# An antibody Fv against a DUF5519 family protein

The target is a DUF5519 family protein from Gammaproteobacteria: MAKLRKKLITELEKISGVDIHLWRPDRDFMVIDYKGKEIAHFHGNNEIDIRLSPEFVKKEGLVQAPNRIGHLNRKNGGTWLVCRFTRESHLAEVKRLVNVAIELR

The starting Fv, numbered sequentially along each chain: VH: EVQLVESGGGLVQPGGSLRLSCAASGYISLLYRSHWVRQAPGKGLEWIGGITPAYGETIFSPKFKGRFTISADTSKNTAYLQMNSLRAEDTAVYYCARAKQYGSMKYWGQGTLVTVSS VL: DIQMTQSPSSLSASVGDRVTITCRASSSISDDDLHWYQQKPGKAPKLLIYSASSLASGVPSRFSGSRSGTDFTLTISSLQPEDFATYYCQQNSGLPTFGQGTKVEIK

Predicted structure:
Amino acid sequence: MAKLRKKLITELEKISGVDIHLWRPDRDFMVIDYKGKEIAHFHGNNEIDIRLSPEFVKKEGLVQAPNRIGHLNRKNGGTWLVCRFTRESHLAEVKRLVNVAIELR
Amino acid sequence: EVQLVESGGGLVQPGGSLRLSCAASGYISLLYRSHWVRQAPGKGLEWIGGITPAYGETIFSPKFKGRFTISADTSKNTAYLQMNSLRAEDTAVYYCARAKQYGSMKYWGQGTLVTVSS
Amino acid sequence: DIQMTQSPSSLSASVGDRVTITCRASSSISDDDLHWYQQKPGKAPKLLIYSASSLASGVPSRFSGSRSGTDFTLTISSLQPEDFATYYCQQNSGLPTFGQGTKVEIK
């Protein structure tokens, strides 16, 4: 499980302008910035929240997470997509979505 | 390419139960909704319900709520339709489908036949 | 529940004919929420048009979708032998519902 997050971080750090760091050293809360602006963050080992647009989310047919503490999620209208990844084959989609978040900045 | 395969159909007596499976080969994100749609012989398409596998959140047609349940096993990339208290009018081909652009049902399985004989 | 009403229920046409199928929602829906499917006997449905007018991948350009007022329309500009099938509209503005279908038959 931690191996998937580590692999994903390794791949994302190759992207120019991306910085990945712990926001709270006493919590496992890692933030992903692009040119100084947050585009994503991890919740533990198997969840990444990605900053996207409501328009992109609807166009893709992606489903937003239900309401979560710390992220206001509106039906069809939130700015954050909650992605879970539990298999290596999930990482390609996560990387694609992070690149979309970069493009939207 | 994504392929969907339904299984678990067959002959069952009225009042019986049956569980259908929809296994996906290839990759499709757990964030796309999975749907169950049925078609009685000579009839049109009828939406039953759906699940978002990443969250386990379900939506149902009011017609089927209470008798049918939908679940998913994300480790197997499989969705399930549990059907209880089956009746003759539940005889149909049951399809699974996965959503894409704007929630359109882009990928469909071949269907599995459920026959409820009296 | 949003009901989808298709017309006609069936039609007969010849190869080369222009075919028009109409679908009306019982409540106002967005173009984004209206999709069209083709189904041949013994086969699963196939997505033709999504978001009222966007052609799905691999679908021939003779298929098009449009809206006029409260009516959504599927058009086949020059009917081909492989187009004899049943066509369904479907909305997902509310809980998904399908129209009753339109069967296109050989004249």
């Amino acid at each position: 499980m931690a191996k998937l997050r580590k692999k994903l971080i390794t791949e994302l750090e190759k992207i120019s302008g991306v910085d990945i760091h712990l926001w709270r050293p006493d919590r496992d809360f890692m933030v992903i910035d692009y040119k100084g602006k947050e585009i994503a963050h991890f919740h533990g080992n198997n969840e990444i929240d990605i900053r996207l647009s409501p328009e992109f989310v609807k166009k893709e047919g992606l489903v937003q997470a239900p309401n979560r503490i710390g992220h206001l999620n509106r039906k069809n209208g939130g700015t954050w997509l909650v992605c879970r990844f539990t298999r290596e084959s999930h990482l390609a989609e996560v990387k694609r979505l992070v690149n979309v978040a970069i493009e939207l900045r | 390419e994504v392929q969907l395969v339904e299984s678990g159909g067959g002959l069952v007596q009225p009042g019986g139960s049956l569980r259908l499976s929809c296994a996906a080969s290839g990759y499709i994100s757990l964030l796309y909704r999975s749907h169950w749609v049925r078609q009685a012989p000579g009839k049109g398409l009828e939406w039953i319900g759906g699940i978002t596998p990443a969250y386990g959140e379900t939506i149902f047609s009011p017609k089927f709520k209470g008798r049918f349940t939908i679940s998913a096993d994300t480790s197997k990339n499989t969705a399930y339709l549990q059907m209880n208290s089956l009746r003759a009018e539940d005889t149909a081909v049951y399809y699974c489908a996965r959503a894409k652009q704007y929630g359109s049902m882009k990928y469909w399985g071949q269907g599995t036949l459920v026959t409820v004989s009296s | 529940d949003i009901q989808m009403t298709q017309s006609p229920s069936s039609l007969s046409a010849s190869v080369g004919d222009r075919v028009t199928i109409t679908c009306r929602a019982s409540s106002s829906i967005s173009d984004d929420d209206l999709h069209w499917y083709q189904q041949k006997p013994g086969k699963a449905p196939k997505l033709l048009i999504y978001s009222a007018s966007s052609l799905a991948s691999g679908v021939p350009s003779r298929f098009s979708g449009s809206r006029s007022g409260t009516d959504f329309t599927l058009t086949i500009s020059s009917l081909q032998p492989e187009d004899f099938a049943t066509y369904y509209c479907q909305q997902n503005s509310g809980l998904p519902t399908f129209g009753q279908g339109t069967k296109v038959e050989i004249k």

All structures and binding outcomes described here are computed predictions, not measurements.

## CDR-L1 and the heavy-chain loops

The first candidate puts glutamine in place of light-chain Asp33, in CDR-L1. The starting Fv has no reliably modelled pose, so the aspartate's partners are unknown. Predicted binding is weaker, and the start remains the template, the best design so far. The candidate's pose is also uncertain, so no contact explains the loss.

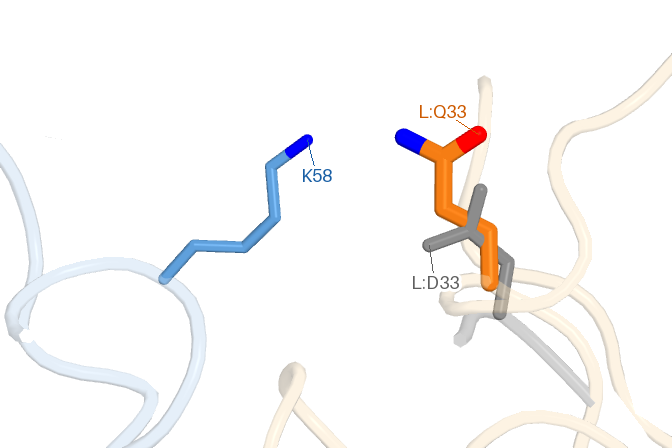
Glutamine (orange) in place of light-chain Asp33 (gray), with target Lys58 (blue). Dashes in these pictures mark polar contacts in a single prediction; the discussion ignores those that don't recur across predictions.

Next come isoleucine in place of heavy-chain Tyr55, in CDR-H2, and proline in place of light-chain Asp33, neither with known partners. Predicted affinity falls. The complex stays poorly defined, and the two effects cannot be separated.

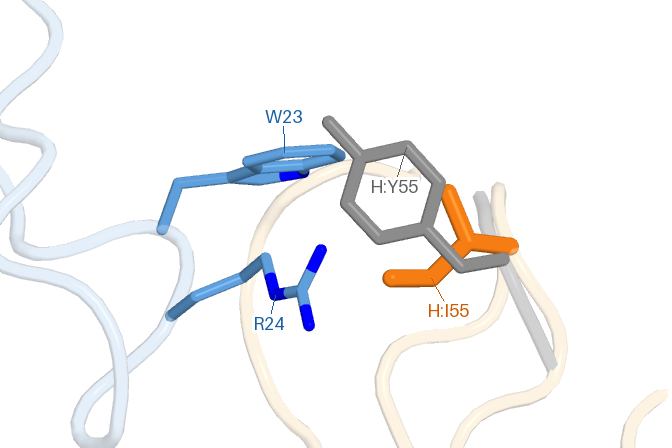
Isoleucine in place of heavy-chain Tyr55, with target Trp23 and Arg24 and the old binder overlaid on the new pose.

In CDR-H3, whose contacts are likewise unknown, a candidate has lysine in place of heavy-chain Gln101 and aspartate in place of heavy-chain Gly103. Predicted binding is stronger, and this becomes the template. A defined pose emerges, in which Lys101 forms a salt bridge with target Glu60 and Asp103 grazes target Gly61. Charge pairing may help locate the loop, although neither replacement is tested alone.

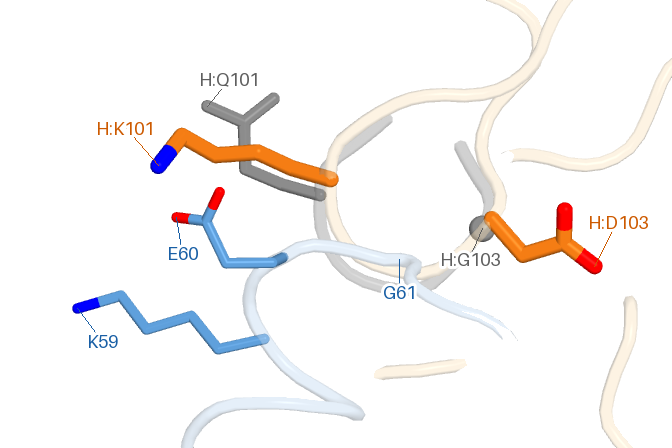
Lysine and aspartate in place of heavy-chain Gln101 and Gly103, with target Lys59, Glu60 and Gly61.

## The tyrosines of CDR-H2 and CDR-H3

Phenylalanine in place of heavy-chain Tyr55 is paired with histidine in place of heavy-chain Tyr102. Tyr55 hydrogen-bonds to the backbone of target Val63, Ala65 and Val82, and lies against these, Gln64 and Pro66. Tyr102 rests on target Lys58 and Lys59, bonding backbone to backbone with the latter. Predicted affinity falls sharply. No dependable pose remains, and either replacement could be responsible.

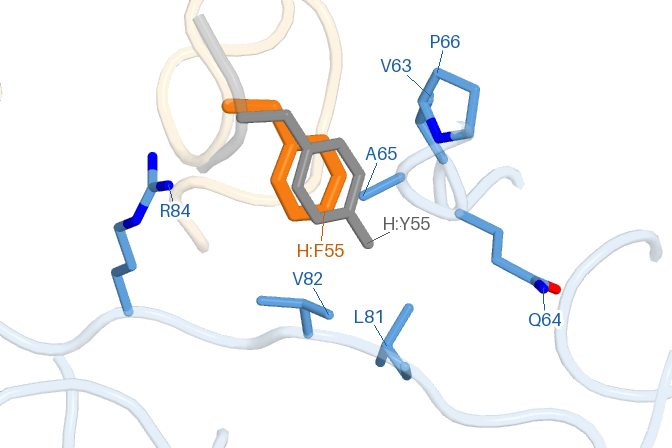
Phenylalanine in place of heavy-chain Tyr55, with target Val63 to Pro66, Val82 and Arg84.

Another candidate carries only phenylalanine in place of heavy-chain Tyr55, removing the hydroxyl from a residue bonded to the target backbone. Predicted binding is much weaker. The defined pose is lost, which suggests that this template depends on the hydroxyl's hydrogen bonding.

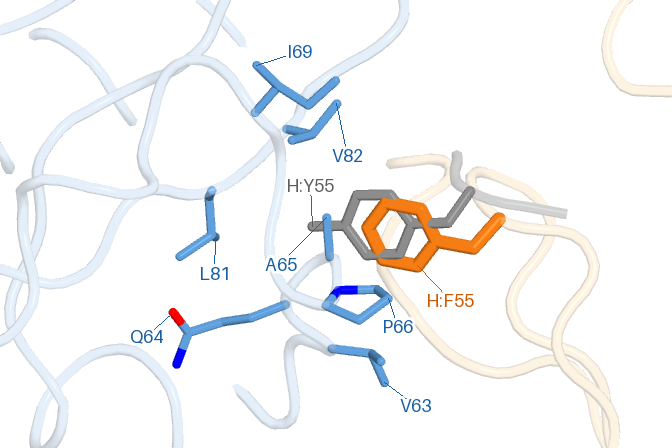
Phenylalanine in place of heavy-chain Tyr55, with target Val63 to Pro66, Ile69 and Val82.

## CDR-H1

Arginine goes in place of heavy-chain Tyr32, which hydrogen-bonds to target Glu60 and leans on Gly61 and Leu62. The replacement is expected to enhance affinity and joins the template. Arg32 forms a salt bridge with Glu60 and a hydrogen bond to its backbone. These apparently outweigh the lost packing and the nearby positive charge of target Arg96.

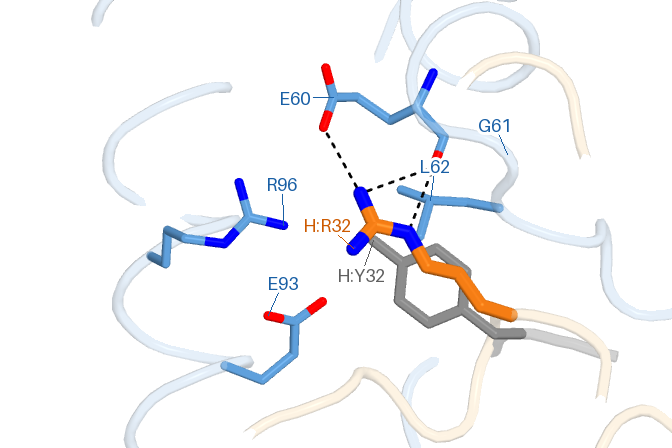
Arginine in place of heavy-chain Tyr32, with target Glu60, Gly61, Leu62 and Arg96.

Glutamine in place of heavy-chain Leu30 alters a side chain resting against target His90. Predicted affinity is essentially unchanged, and the template keeps leucine. Glutamine only brushes target His90 and Glu93, so close packing here probably contributes little.

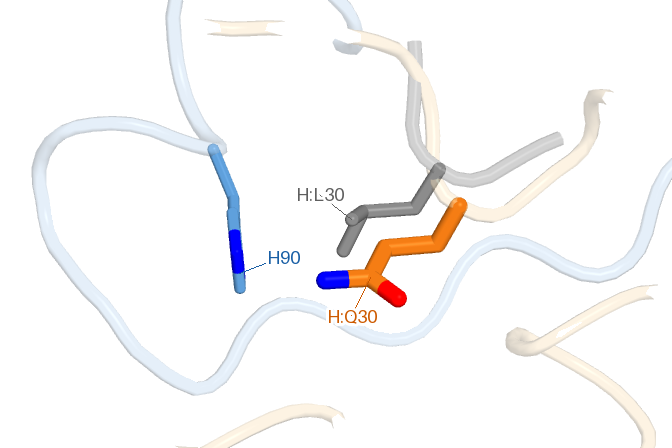
Glutamine in place of heavy-chain Leu30, with target His90.

## Contacts with target Lys58, Lys59 and Val63

One candidate combines valine in place of heavy-chain Thr52, which contacts target Val63, with proline in place of heavy-chain Tyr102, which now has both packing and backbone hydrogen bonds with target Lys58 and Lys59. Predicted binding is far weaker. The Fv can no longer be placed reliably. Proline lacks an amide hydrogen and may disrupt the backbone pairing, though valine could share the blame.

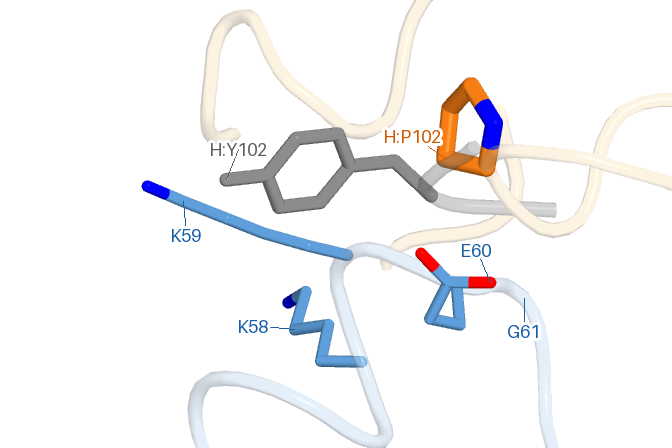
Proline in place of heavy-chain Tyr102, with target Lys58 to Gly61.

Glycine in place of heavy-chain Tyr102, alone, removes the ring lying against those lysines. This is expected to reduce affinity greatly. The pose again becomes uncertain. Since glycine can still make backbone hydrogen bonds, lost packing or added flexibility is the likelier cause.

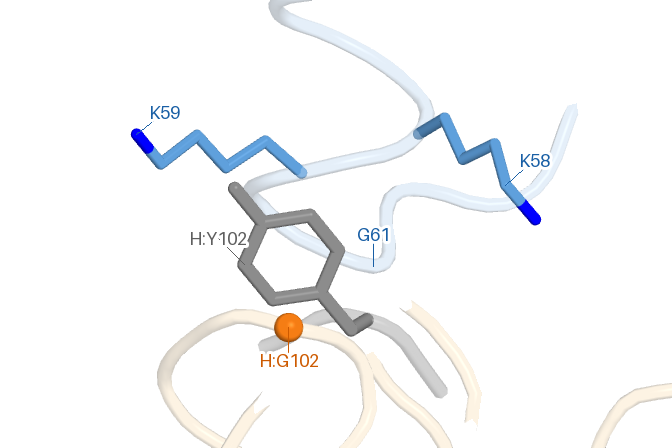
Glycine in place of heavy-chain Tyr102, with target Lys58, Lys59 and Gly61.

## CDR-H2 and the target strand

Methionine is put in place of heavy-chain Ala54, which makes only glancing contact with target Arg84. Predicted affinity rises markedly, and the candidate becomes the template. Met54 settles against target Cys83, Phe85 and His90, where its long, flexible side chain plausibly fills a largely nonpolar space beyond alanine's reach. Elsewhere, heavy-chain Leu30 gains contact with target Glu93, and heavy-chain Thr74, in the framework, touches and hydrogen-bonds to target His90.

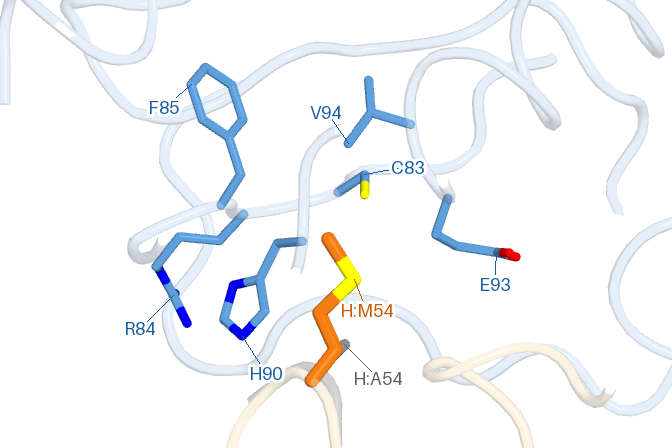
Methionine in place of heavy-chain Ala54, with target Cys83, Arg84, Phe85 and His90 and the old binder overlaid on the new pose.

Tyrosine in place of heavy-chain Glu57, which sits against target Pro66, accompanies glutamate in place of heavy-chain Tyr102, the partner of target Lys58 and Lys59. Predicted binding is weaker. Tyr57 finds no lasting contact. Glu102 keeps the contacts with Lys59 but trades packing and a backbone bond at Lys58 for a salt bridge, while heavy-chain Lys101 gains packing against target Glu60. The cost may lie partly farther away: heavy-chain Leu31 loses target Leu81 and Cys83, and heavy-chain Tyr55 loses its bond to target Val82.

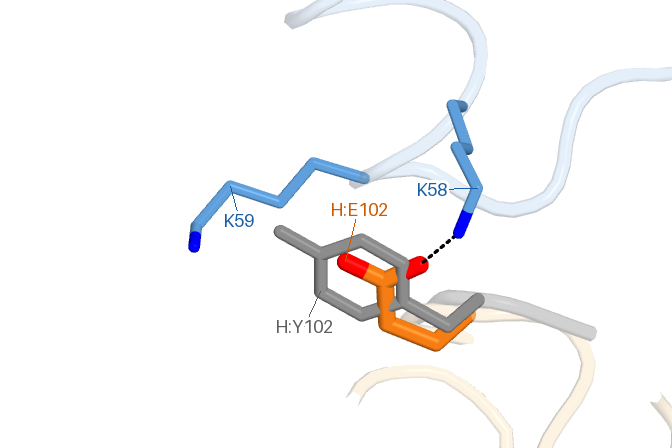
Glutamate in place of heavy-chain Tyr102, with target Lys58 and Lys59.

The next candidate has asparagine in place of heavy-chain Ser29, which hydrogen-bonds to target Glu93, and lysine in place of heavy-chain Tyr55. That tyrosine now lies against target Gln64, Ala65, Pro66 and Arg84 and bonds to the Val82 backbone. Predicted affinity falls steeply, leaving no trustworthy pose. Exchanging a ring for a positive charge near Arg84 is a plausible cause, but asparagine's share is unknown.

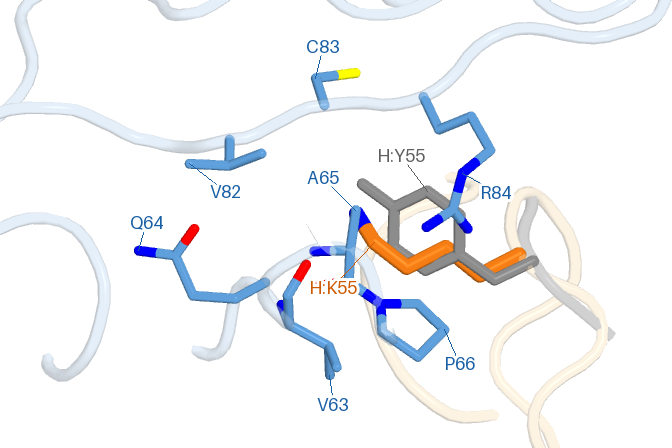
Lysine in place of heavy-chain Tyr55, overlaid on the earlier pose, with target Val63 to Pro66 and Val82 to Arg84.

Phenylalanine in place of heavy-chain Tyr55 is now tried on this template, where the tyrosine bonds only to target Val82. Predicted binding is about the same, and tyrosine stays. Phenylalanine loses that bond, keeps the ring's packing and adds target Cys83. Arg32 and Met54, acquired by the heavy chain since the earlier attempt, may steady the interface enough to make the hydroxyl dispensable.

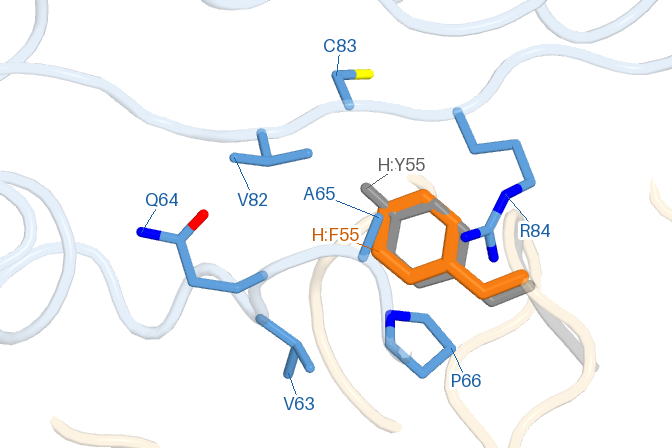
Phenylalanine in place of heavy-chain Tyr55, with target Val63 to Pro66 and Val82 to Arg84.

## CDR-H1 and the target helix

Proline in place of heavy-chain Tyr27 comes with phenylalanine in place of heavy-chain Leu31. Tyr27 lies against and hydrogen-bonds to target Glu93 and Arg96. Leu31 nestles among target Leu62, Leu81, Cys83 and Leu97, its backbone paired with that of Val63. Together the replacements are expected to reduce affinity severely. Pro27 makes no stable contact, whereas Phe31 keeps leucine's partners and adds Glu93. Heavy-chain Leu30 loses Glu93, and heavy-chain Tyr55 exchanges packing against target Arg84 for a bond to the Ala65 backbone. Losing Tyr27's hold on the helix seems the likelier cause, though crowding by Phe31 cannot be excluded.

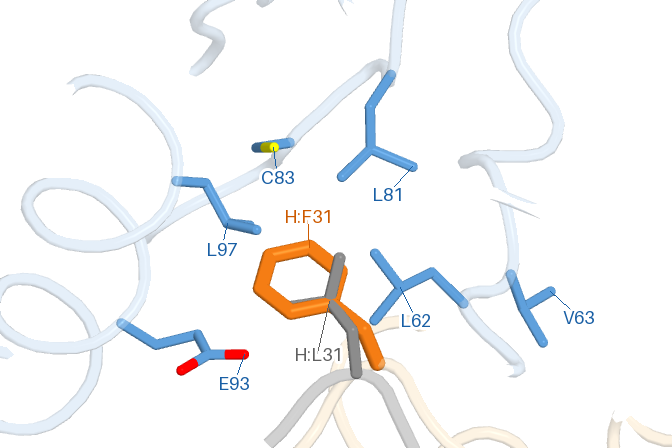
Phenylalanine in place of heavy-chain Leu31, with target Leu62, Leu81, Cys83 and Leu97.

## Along the target loop

Tryptophan goes in place of heavy-chain Lys100, which scarcely reaches target Glu60 and Gly61. Predicted affinity holds roughly level, and the template stands. Tryptophan's contact is just as faint, suggesting that this side chain is peripheral.

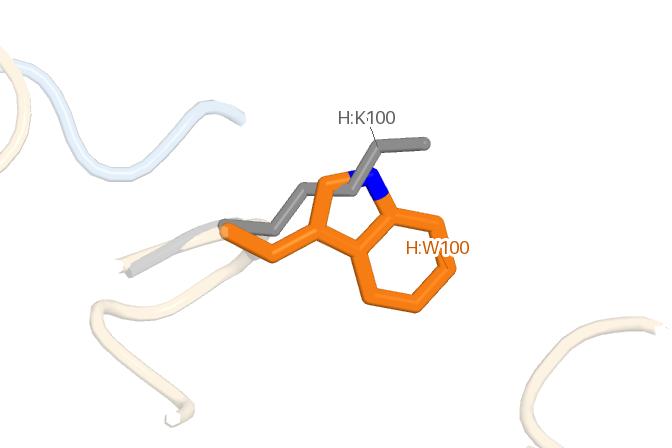
Tryptophan in place of heavy-chain Lys100, with no target residue near enough to draw.

Asparagine in place of heavy-chain Tyr55, the ring between target Pro66 and Arg84, is combined with valine in place of heavy-chain Asp103, which skims target Gly61. Predicted binding is much weaker. No clear pose survives. Asparagine is probably too small to reproduce the ring's packing, although valine may also contribute.

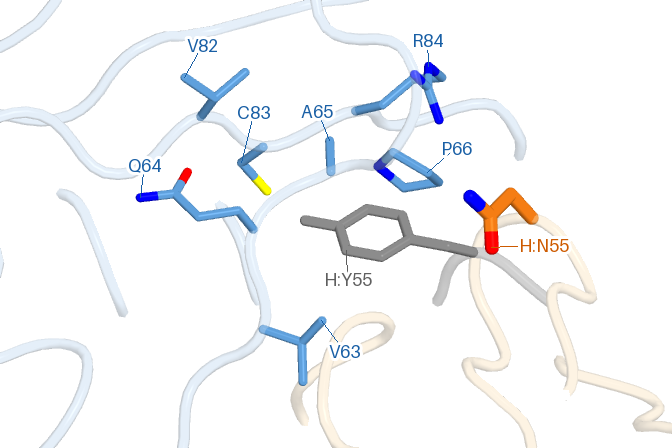
Asparagine in place of heavy-chain Tyr55, overlaid on the earlier pose, with target Val63 to Pro66 and Val82 to Arg84.

## The whole interface

The best design carries heavy-chain Arg32, Met54, Lys101 and Asp103. Its interface is confidently modelled, and its predicted binding is far stronger than that of the starting Fv.

Its sequence: VH: EVQLVESGGGLVQPGGSLRLSCAASGYISLLRRSHWVRQAPGKGLEWIGGITPMYGETIFSPKFKGRFTISADTSKNTAYLQMNSLRAEDTAVYYCARAKKYDSMKYWGQGTLVTVSS VL: DIQMTQSPSSLSASVGDRVTITCRASSSISDDDLHWYQQKPGKAPKLLIYSASSLASGVPSRFSGSRSGTDFTLTISSLQPEDFATYYCQQNSGLPTFGQGTKVEIK

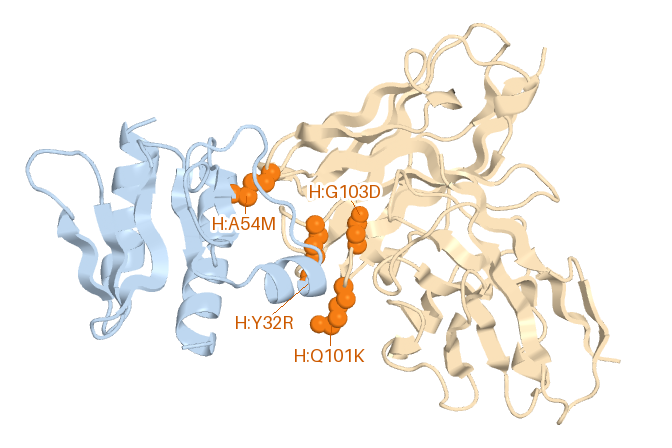
The final complex, with the target pale blue, the binder pale orange and the replaced side chains as orange spheres.

The predictions favor complementary charges around the target's Lys58 to Glu60 segment: positive side chains at heavy-chain 32 and 101 for Glu60, and light-chain Asp32 and Asp33, which both form salt bridges with Lys58 in the best design. They also favor nonpolar packing around target Cys83, supplied by heavy-chain Leu31 and a long side chain such as methionine at heavy-chain 54.

Three heavy-chain rings support the modelled interface: Tyr27 against target Glu93 and Arg96, Tyr55 between loop and strand, and Tyr102 along the two lysines. The hydroxyl of Tyr55 matters in one template and little in another. Heavy-chain positions 30 and 100 tolerate the replacements tried, without gain. The predictions argue against glycine at heavy-chain 102 and removing the charge of light-chain Asp33. Less certainly, since the evidence comes from paired replacements, they disfavor nonaromatic residues at heavy-chain 55 and proline at heavy-chain 27 or 102.